# Side-chain recognition between a minibinder and archaeal Gar1

A binder that lies across an exposed β-sheet has two chemical tasks. It must cover nonpolar surface closely enough to displace water, and it must offer new partners to the polar groups that lose their water in the process. The site considered here poses both, with aromatic and aliphatic side chains lying among histidines, asparagines, serines and carboxylates. It belongs to Gar1, a protein of the H/ACA RNA-protein complex, from Methanosarcinales.

Target sequence: MKTLGTVLHTSSHKNLIVRGDENKKTLLPRMNNVVFNRKMKKLGKVNDVFGPVDHPYFSVRLYQNVANEELLNLKHKHVYVK

Starting design, a helical minibinder of 85 residues: SSPVDEIAAIVINFANGKGSRGEFEAGQKEVISLAQKLLKKISAKELARRGSKAIKKQVANNPKKKARQSTIIDIAEALIDEAQQ

Predicted structure:
């Protein structure tokens, strides 16, 4: 699994804002890539890519089964893609 | 234009992916600075509400934007949250 980035914000609309890793300029996930937590639980899918080309940001649309408690615990944590 | 309108404009540009890394970082710092000043007068919830309203209005006036409105609003909320720290 590869690091997608670090969670900056968990939206009340069940979206994550993720800041990408600046080490890998060309490492861009595909749209709709499944995003995982550190324990390999599926969280949601990449919904949008934005920001600088060499330091991308991602919006992740979370699955309905991700609890609000889990969302709060994701802030400042790494999330991953295959 | 108002500080809320400036926040909205910067965040929209951020979401549309234009500019260098330096310009993006300067924009983030400016949004955080404007938000910190406003948070002395209003709550974070009220600032987020005004920010969302300003974003919706500016997006409606500029139909060629690339980023989704919901993404732009989420970015604004993230920067307001950072300004509270």
């Amino acid at each position: 699994m590869k690091t997608l980035g670090t969670v900056l914000h968990t939206s009340s609309h069940k979206n994550l804002i993720v800041r990408g890793d600046e080490n890998k300029k060309t490492l861009l996930p595909r749209m709709n890539n499944v995003v995982f937590n550190r324990k390999m639980k599926k969280l949601g899918k990449v919904n949008d890519v934005f920001g600088p080309v060499d330091h991308p940001y991602f919006s992740v649309r979370l699955y309905q089964n991700v609890a609000n408690e889990e969302l709060l615990n994701l802030k400042h944590k790494h999330v991953y893609v295959k | 234009s108002s500080p809320v309108d400036e926040i909205a404009a910067i965040v929209i540009n951020f979401a549309n992916g234009k500019g260098s890394r330096g310009e993006f970082e300067a924009g983030q710092k400016e949004v955080i600075s404007l938000a910190q000043k406003l948070l002395k007068k209003i709550s974070a919830k009220e600032l987020a509400r005004r920010g969302s309203k300003a974003i919706k209005k500016q997006v409606a006036n500029n139909p060629k934007k690339k980023a989704r409105q919901s993404t732009i609003i989420d970015i604004a909320e993230a920067l307001i949250d950072e300004a509270q720290q």

The binder meets Gar1 mainly through helix 4, with further contacts from helices 1 and 2. Each mutant makes one replacement in the running best and is compared with it. All structures and binding effects described here are computed, and none has been tested by experiment.

## G19→L

Replacing binder G19 with leucine gives a mutant that ranks better than the starting design. The glycine, in the loop between helices 1 and 2, has no lasting contact with Gar1, whereas leucine grazes target P52 and V53. A little extra nonpolar cover may help, although such light contact is an incomplete explanation. L19 is carried forward.

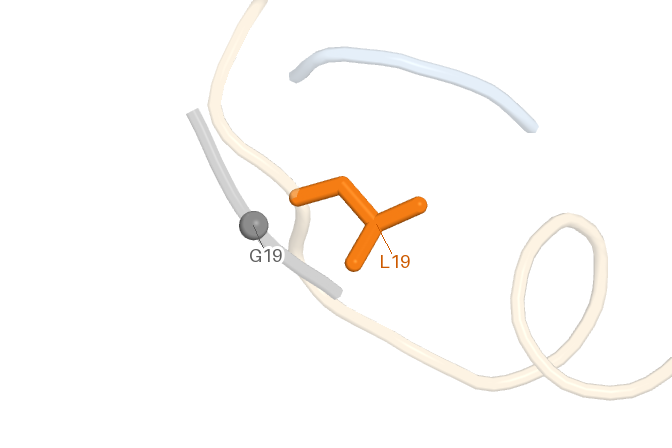
Close-up of G19→L, with the old side chain gray and the new one orange; target residues, blue in close-ups, are too distant to be drawn here. Only one of the repeated predictions is pictured each time, with dashes for its possible hydrogen bonds; the text follows the consensus of the predictions, so the two can differ.

## R68→Y

With tyrosine in place of binder R68, predicted affinity falls sharply. The arginine, on helix 4, rests against target N47 and hydrogen-bonds to both its side chain and its backbone. The mutant cannot be placed reliably on Gar1, so its contacts are unknown. A rigid, neutral ring probably cannot reproduce the reach and hydrogen bonding of arginine. R68 stays.

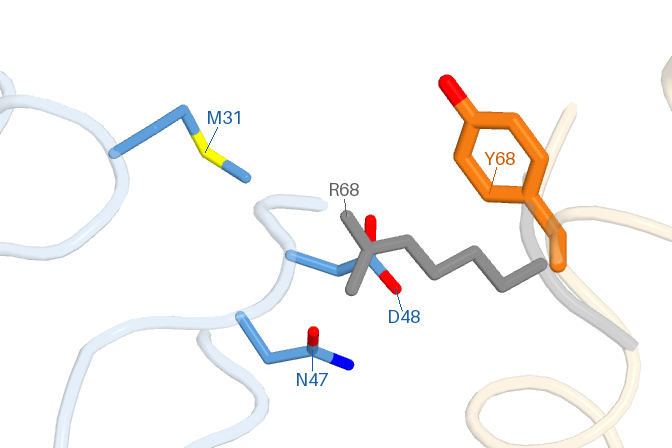
R68→Y with target M31, N47 and D48.

## F24→N

The replacement F24→N, on binder helix 2, ranks far worse. Phenylalanine lies over target G51, P52 and Y57, where the absence of a side chain on glycine can let a ring approach closely. No dependable arrangement of the complex emerges with asparagine, which is presumably too small and polar to cover this patch. The running best keeps F24.

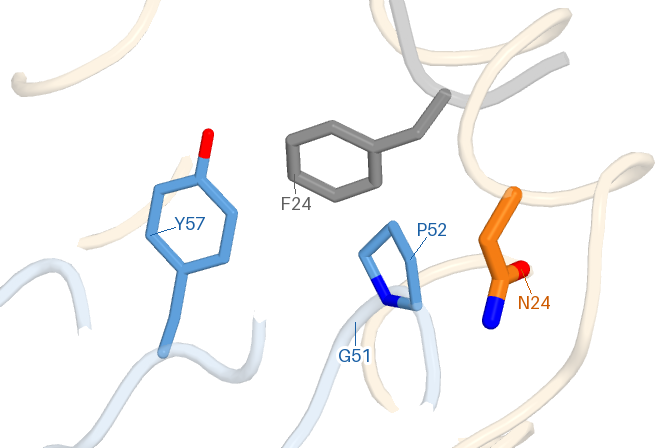
F24→N with target G51, P52 and Y57.

## Q85→S

Serine in place of the binder's terminal Q85 is predicted to be harmless, with the rank about unchanged. Glutamine only brushes target K75, and serine makes no persistent contact. A glancing touch from a chain end seems to be worth little. The replacement is not adopted.

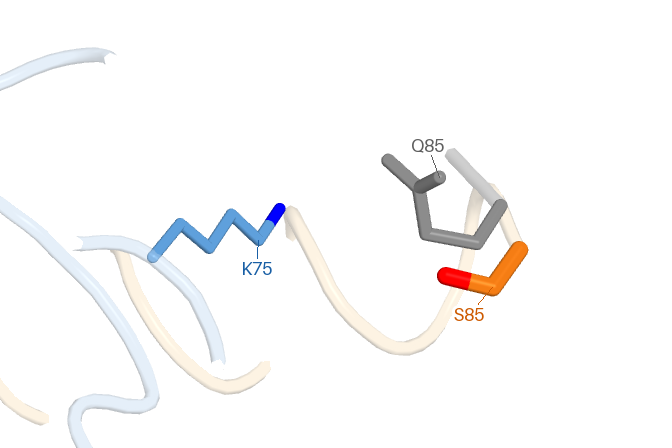
Q85→S with target K75.

## F24→M

The F24→M mutant is expected to be a weaker binder. Methionine meets the same target residues as phenylalanine, G51, P52 and Y57, while elsewhere binder D74 loses a hydrogen bond to target H13. Having the same neighbors does not guarantee the same fit, and a flexible chain probably covers them less well than a flat ring. F24 remains.

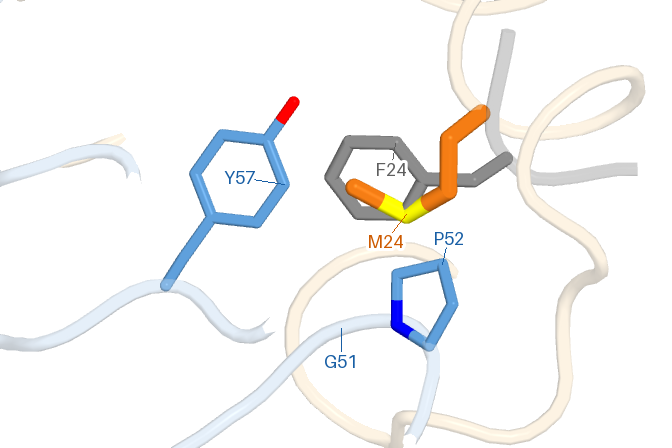
F24→M beside target G51, P52 and Y57.

## E77→S

Shortening binder E77 to serine is predicted to be harmful. From helix 4, glutamate lies against target H9 and hydrogen-bonds to the side chain and backbone of target S12. Serine keeps none of these contacts, apparently for lack of reach. Other contacts shift too: binder R68 trades its hydrogen bonds with target N47 for a salt bridge to target D48, and binder F14 gains a backbone hydrogen bond to target G51. E77 is retained.

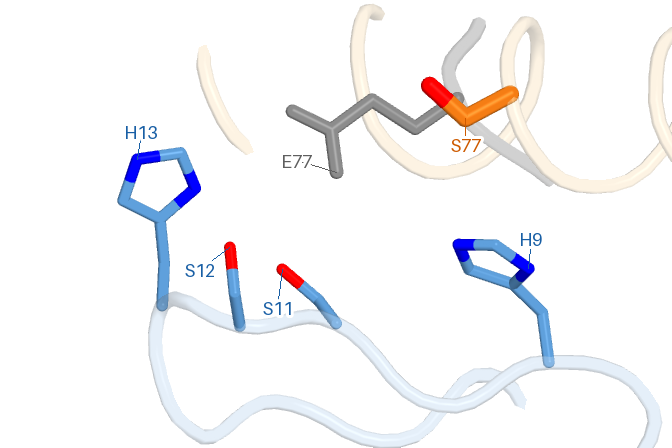
E77→S with target H9, S11, S12 and H13.

## T71→S

Predicted affinity falls when binder T71, on helix 4, becomes serine. Both residues hydrogen-bond to target D48, but only threonine also touches target F50. Since serine is threonine without its methyl group, that small nonpolar contact is a likely cause, although binder R68 also moves its polar contacts from target N47 to D48 and V49. T71 stays.

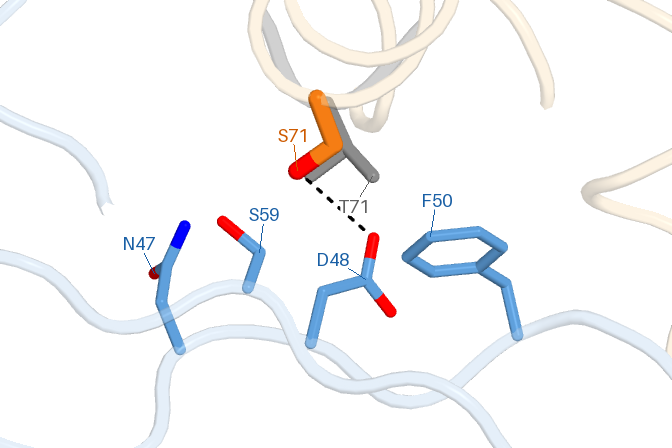
T71→S with target N47, D48, F50 and S59.

## Q28→L

The mutant carrying Q28→L on helix 2 is inferior by the score. Glutamine just reaches target Y57, and leucine has no regular partner on Gar1. An amide may suit the surroundings of the tyrosine hydroxyl better, but so faint a contact leaves the cause uncertain. Q28 is kept.

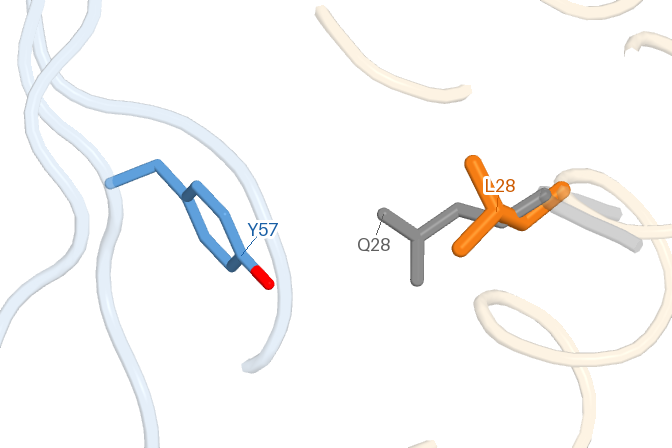
Q28→L with target Y57.

## I75→F

When binder I75 becomes phenylalanine, predicted affinity rises greatly. Isoleucine at this helix 4 position contacts only target F50, whereas the ring spans target I17, F50 and Y57. It appears to fill a hydrophobic space that the smaller residue leaves partly open, with aromatic partners to lean against. Binder R68 also gives up its hydrogen bonds to target N47, forming a salt bridge with target D48 and a hydrogen bond to the backbone of target V49. This mutant, with L19 and F75, becomes the running best.

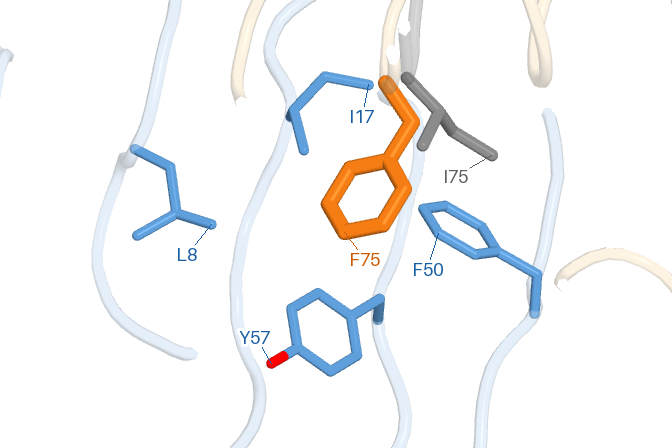
I75→F with target L8, I17, F50 and Y57.

## E77→Q

Exchanging binder E77 for glutamine yields a mutant that ranks worse. Glutamine still rests on target H9 but lacks the glutamate's hydrogen bonds to target H9 and S12, and a new bond from binder D81 to that histidine does not make up the difference. Together with the serine mutant, this suggests that the position needs a carboxylate as well as length. E77 remains.

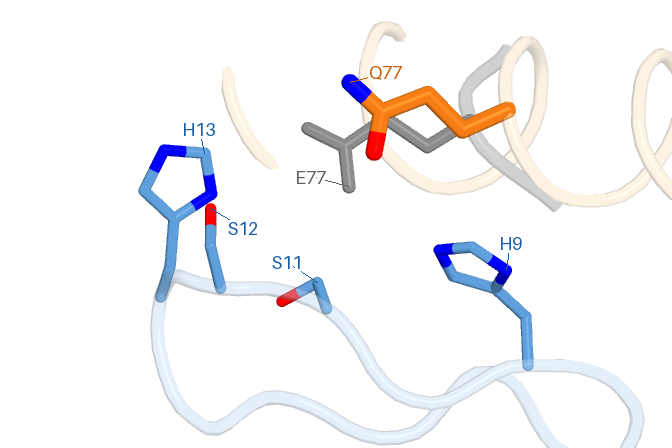
E77→Q beside target H9, S11, S12 and H13.

## F24→N revisited

Made in the binder that now carries F75, F24→N is predicted to be harmful. The ring covers target F50, G51, P52 and Y57, of which asparagine keeps only P52. Binder F14 takes up contact with the others, which may explain why the penalty is milder than before. The cost of a replacement can thus depend on the rest of the interface. F24 is kept.

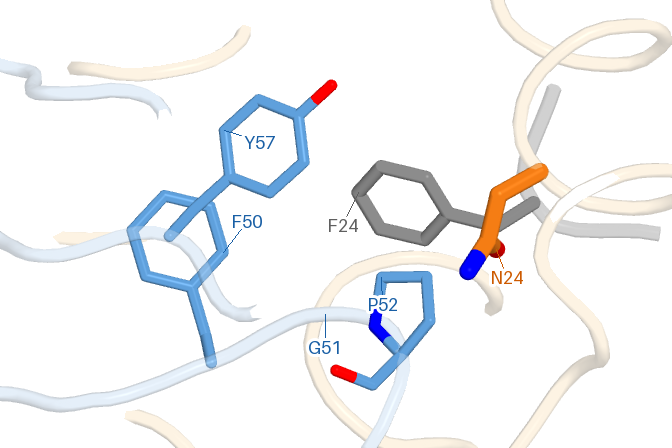
F24→N with target F50, G51, P52 and Y57.

## K64→A

Alanine in place of binder K64, on helix 4, is inferior by the score. Neither residue holds a contact with Gar1, and the one visible loss is the packing of binder R68 against target D48. The contacts do not really explain the result, which may be indirect. K64 stays.

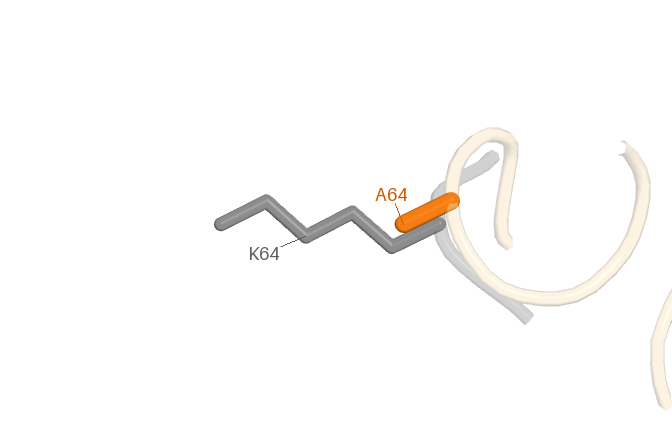
K64→A, with no target residue near enough to be drawn.

## R21→L

Predicted affinity is essentially unchanged when binder R21, on helix 2, becomes leucine. Arginine forms a salt bridge with target E22 and touches target P52. Leucine gives up the bridge, keeps P52 and adds target H55. Exposed ion pairs often contribute little because water competes for both charges, so the new packing may be an even trade. The running best keeps R21.

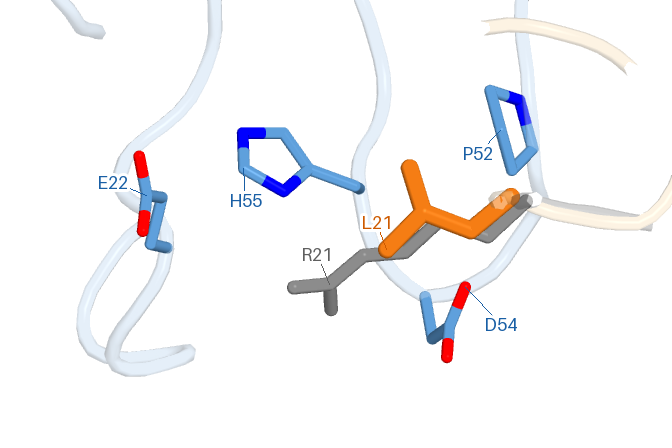
R21→L with target E22, P52, D54 and H55.

## D74→F

A weaker binder is expected from D74→F on helix 4. Aspartate hydrogen-bonds to target S11, H13 and N15. Phenylalanine touches all of these, along with target I17, but cannot replace the bonds, and binder E77 also loses its hold on target S12. The ring probably screens polar groups from water without offering them a partner. D74 is retained.

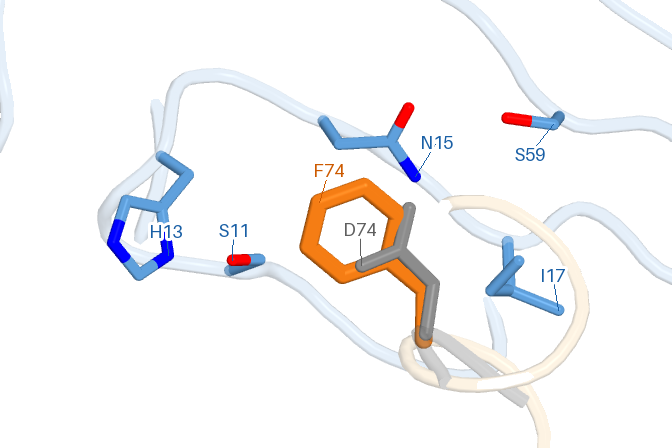
D74→F with target S11, H13, N15, I17 and S59.

## F14→L

The F14→L mutant, altered on helix 1, is superior by the score. Although F14 lies against target F50 in the starting design, in the running best it only skims target G51, and leucine does the same. Elsewhere, binder R21 gains contact with target H55 while nearing the like charge of target R19, and binder F75 loses contact with target I17. These mixed shifts give no clear reason for the gain. L14 is carried forward.

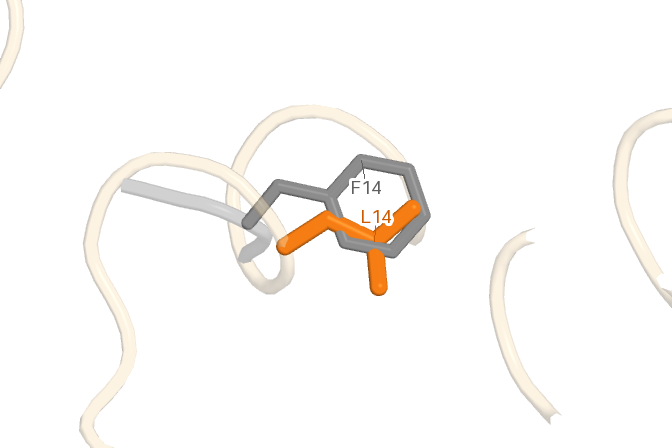
F14→L, with no target residue close enough to appear.

## F24→R

Arginine at binder position 24 is predicted to be very harmful. It forms a salt bridge with target D54 and still touches target P52, but abandons the phenylalanine's contacts with target G51 and Y57. Binder R21 also comes away from target P52 and H55. An ion pair at the edge seems a poor exchange for covering the patch itself. F24 stays.

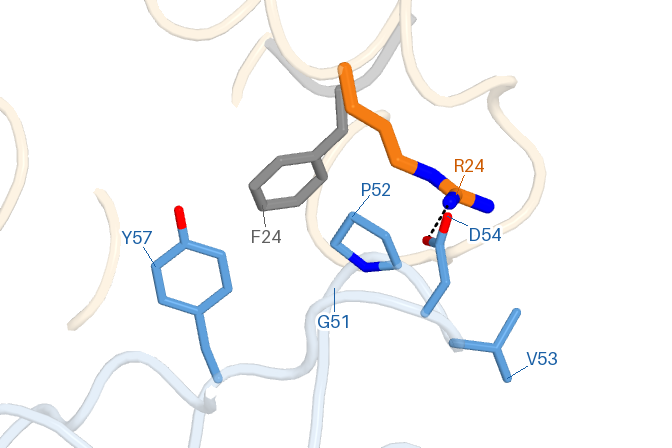
F24→R with target G51, P52, V53, D54 and Y57.

## T71→K

With lysine replacing binder T71, the design ranks far worse. Lysine makes a salt bridge to target D48 in place of threonine's hydrogen bond and loses the contact with target F50, as serine does. The larger penalty may come from fitting a long, charged chain into a space suited to a small one, beside a carboxylate already paired with binder R68. T71 remains.

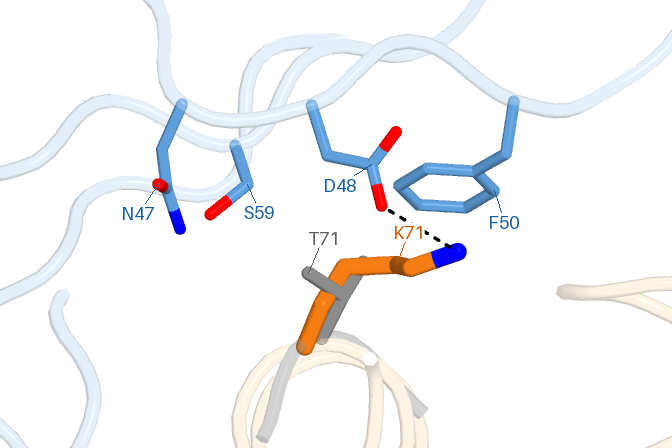
T71→K beside target N47, D48, F50 and S59.

## S70→E

Lengthening binder S70 to glutamate is predicted to be helpful. Serine at this helix 4 position has no stable contact with Gar1, whereas glutamate lies against target H13 and hydrogen-bonds to target N15. Its added reach appears to extend the polar network around binder D74. E70 joins the running best.

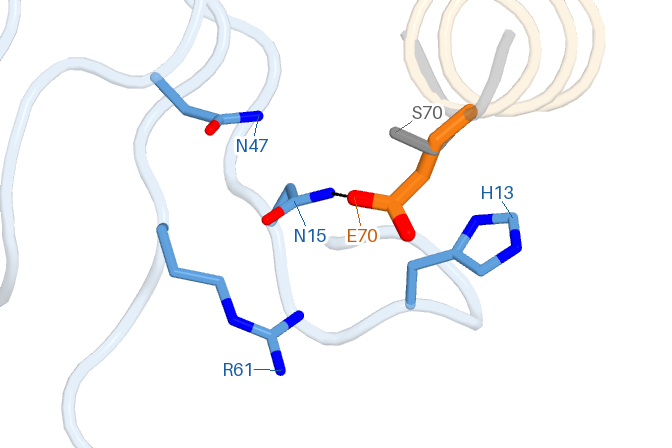
S70→E with target H13, N15, N47 and R61.

## The resulting design

The best design overall combines F14→L, G19→L, S70→E and I75→F. It ranks far better than the starting design, and its interface is predicted with confidence.

Final sequence: SSPVDEIAAIVINLANGKLSRGEFEAGQKEVISLAQKLLKKISAKELARRGSKAIKKQVANNPKKKARQETIIDFAEALIDEAQQ

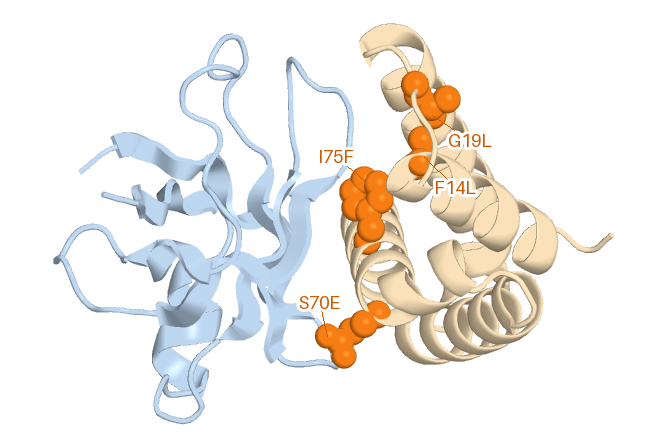
The whole final complex, with Gar1 pale blue, the binder pale orange and the side chains that differ from the start as orange spheres.

## What Gar1 asks of a binder

The predictions favor aromatic cover for the patch formed by target F50, G51, P52 and Y57, supplied by phenylalanines at binder positions 24 and 75. Beside them, binder position 71 suits threonine, which both hydrogen-bonds to target D48 and touches target F50.

Around this center, the favored side chains are polar and matched to their partners in reach. Carboxylates at binder positions 70, 74 and 77 engage target H9, S11, S12, H13 and N15, while binder R68 pairs with target D48 and the backbone of target V49. In the final model, binder Q28 hydrogen-bonds to target Y57, and binder D81, which no mutant tests, pairs with target K75. Leucines at binder positions 14 and 19 and lysine at 64 are preferred for less evident reasons, and positions 21 and 85 tolerate the replacements tried.

The predictions disfavor giving up the ring at binder position 24, putting rings in place of the polar contacts at 68 or 74, and removing the carboxylate at 77. They also argue against trading close packing for a new salt bridge at binder position 24 or 71, even though an opposite charge on the target lies within reach.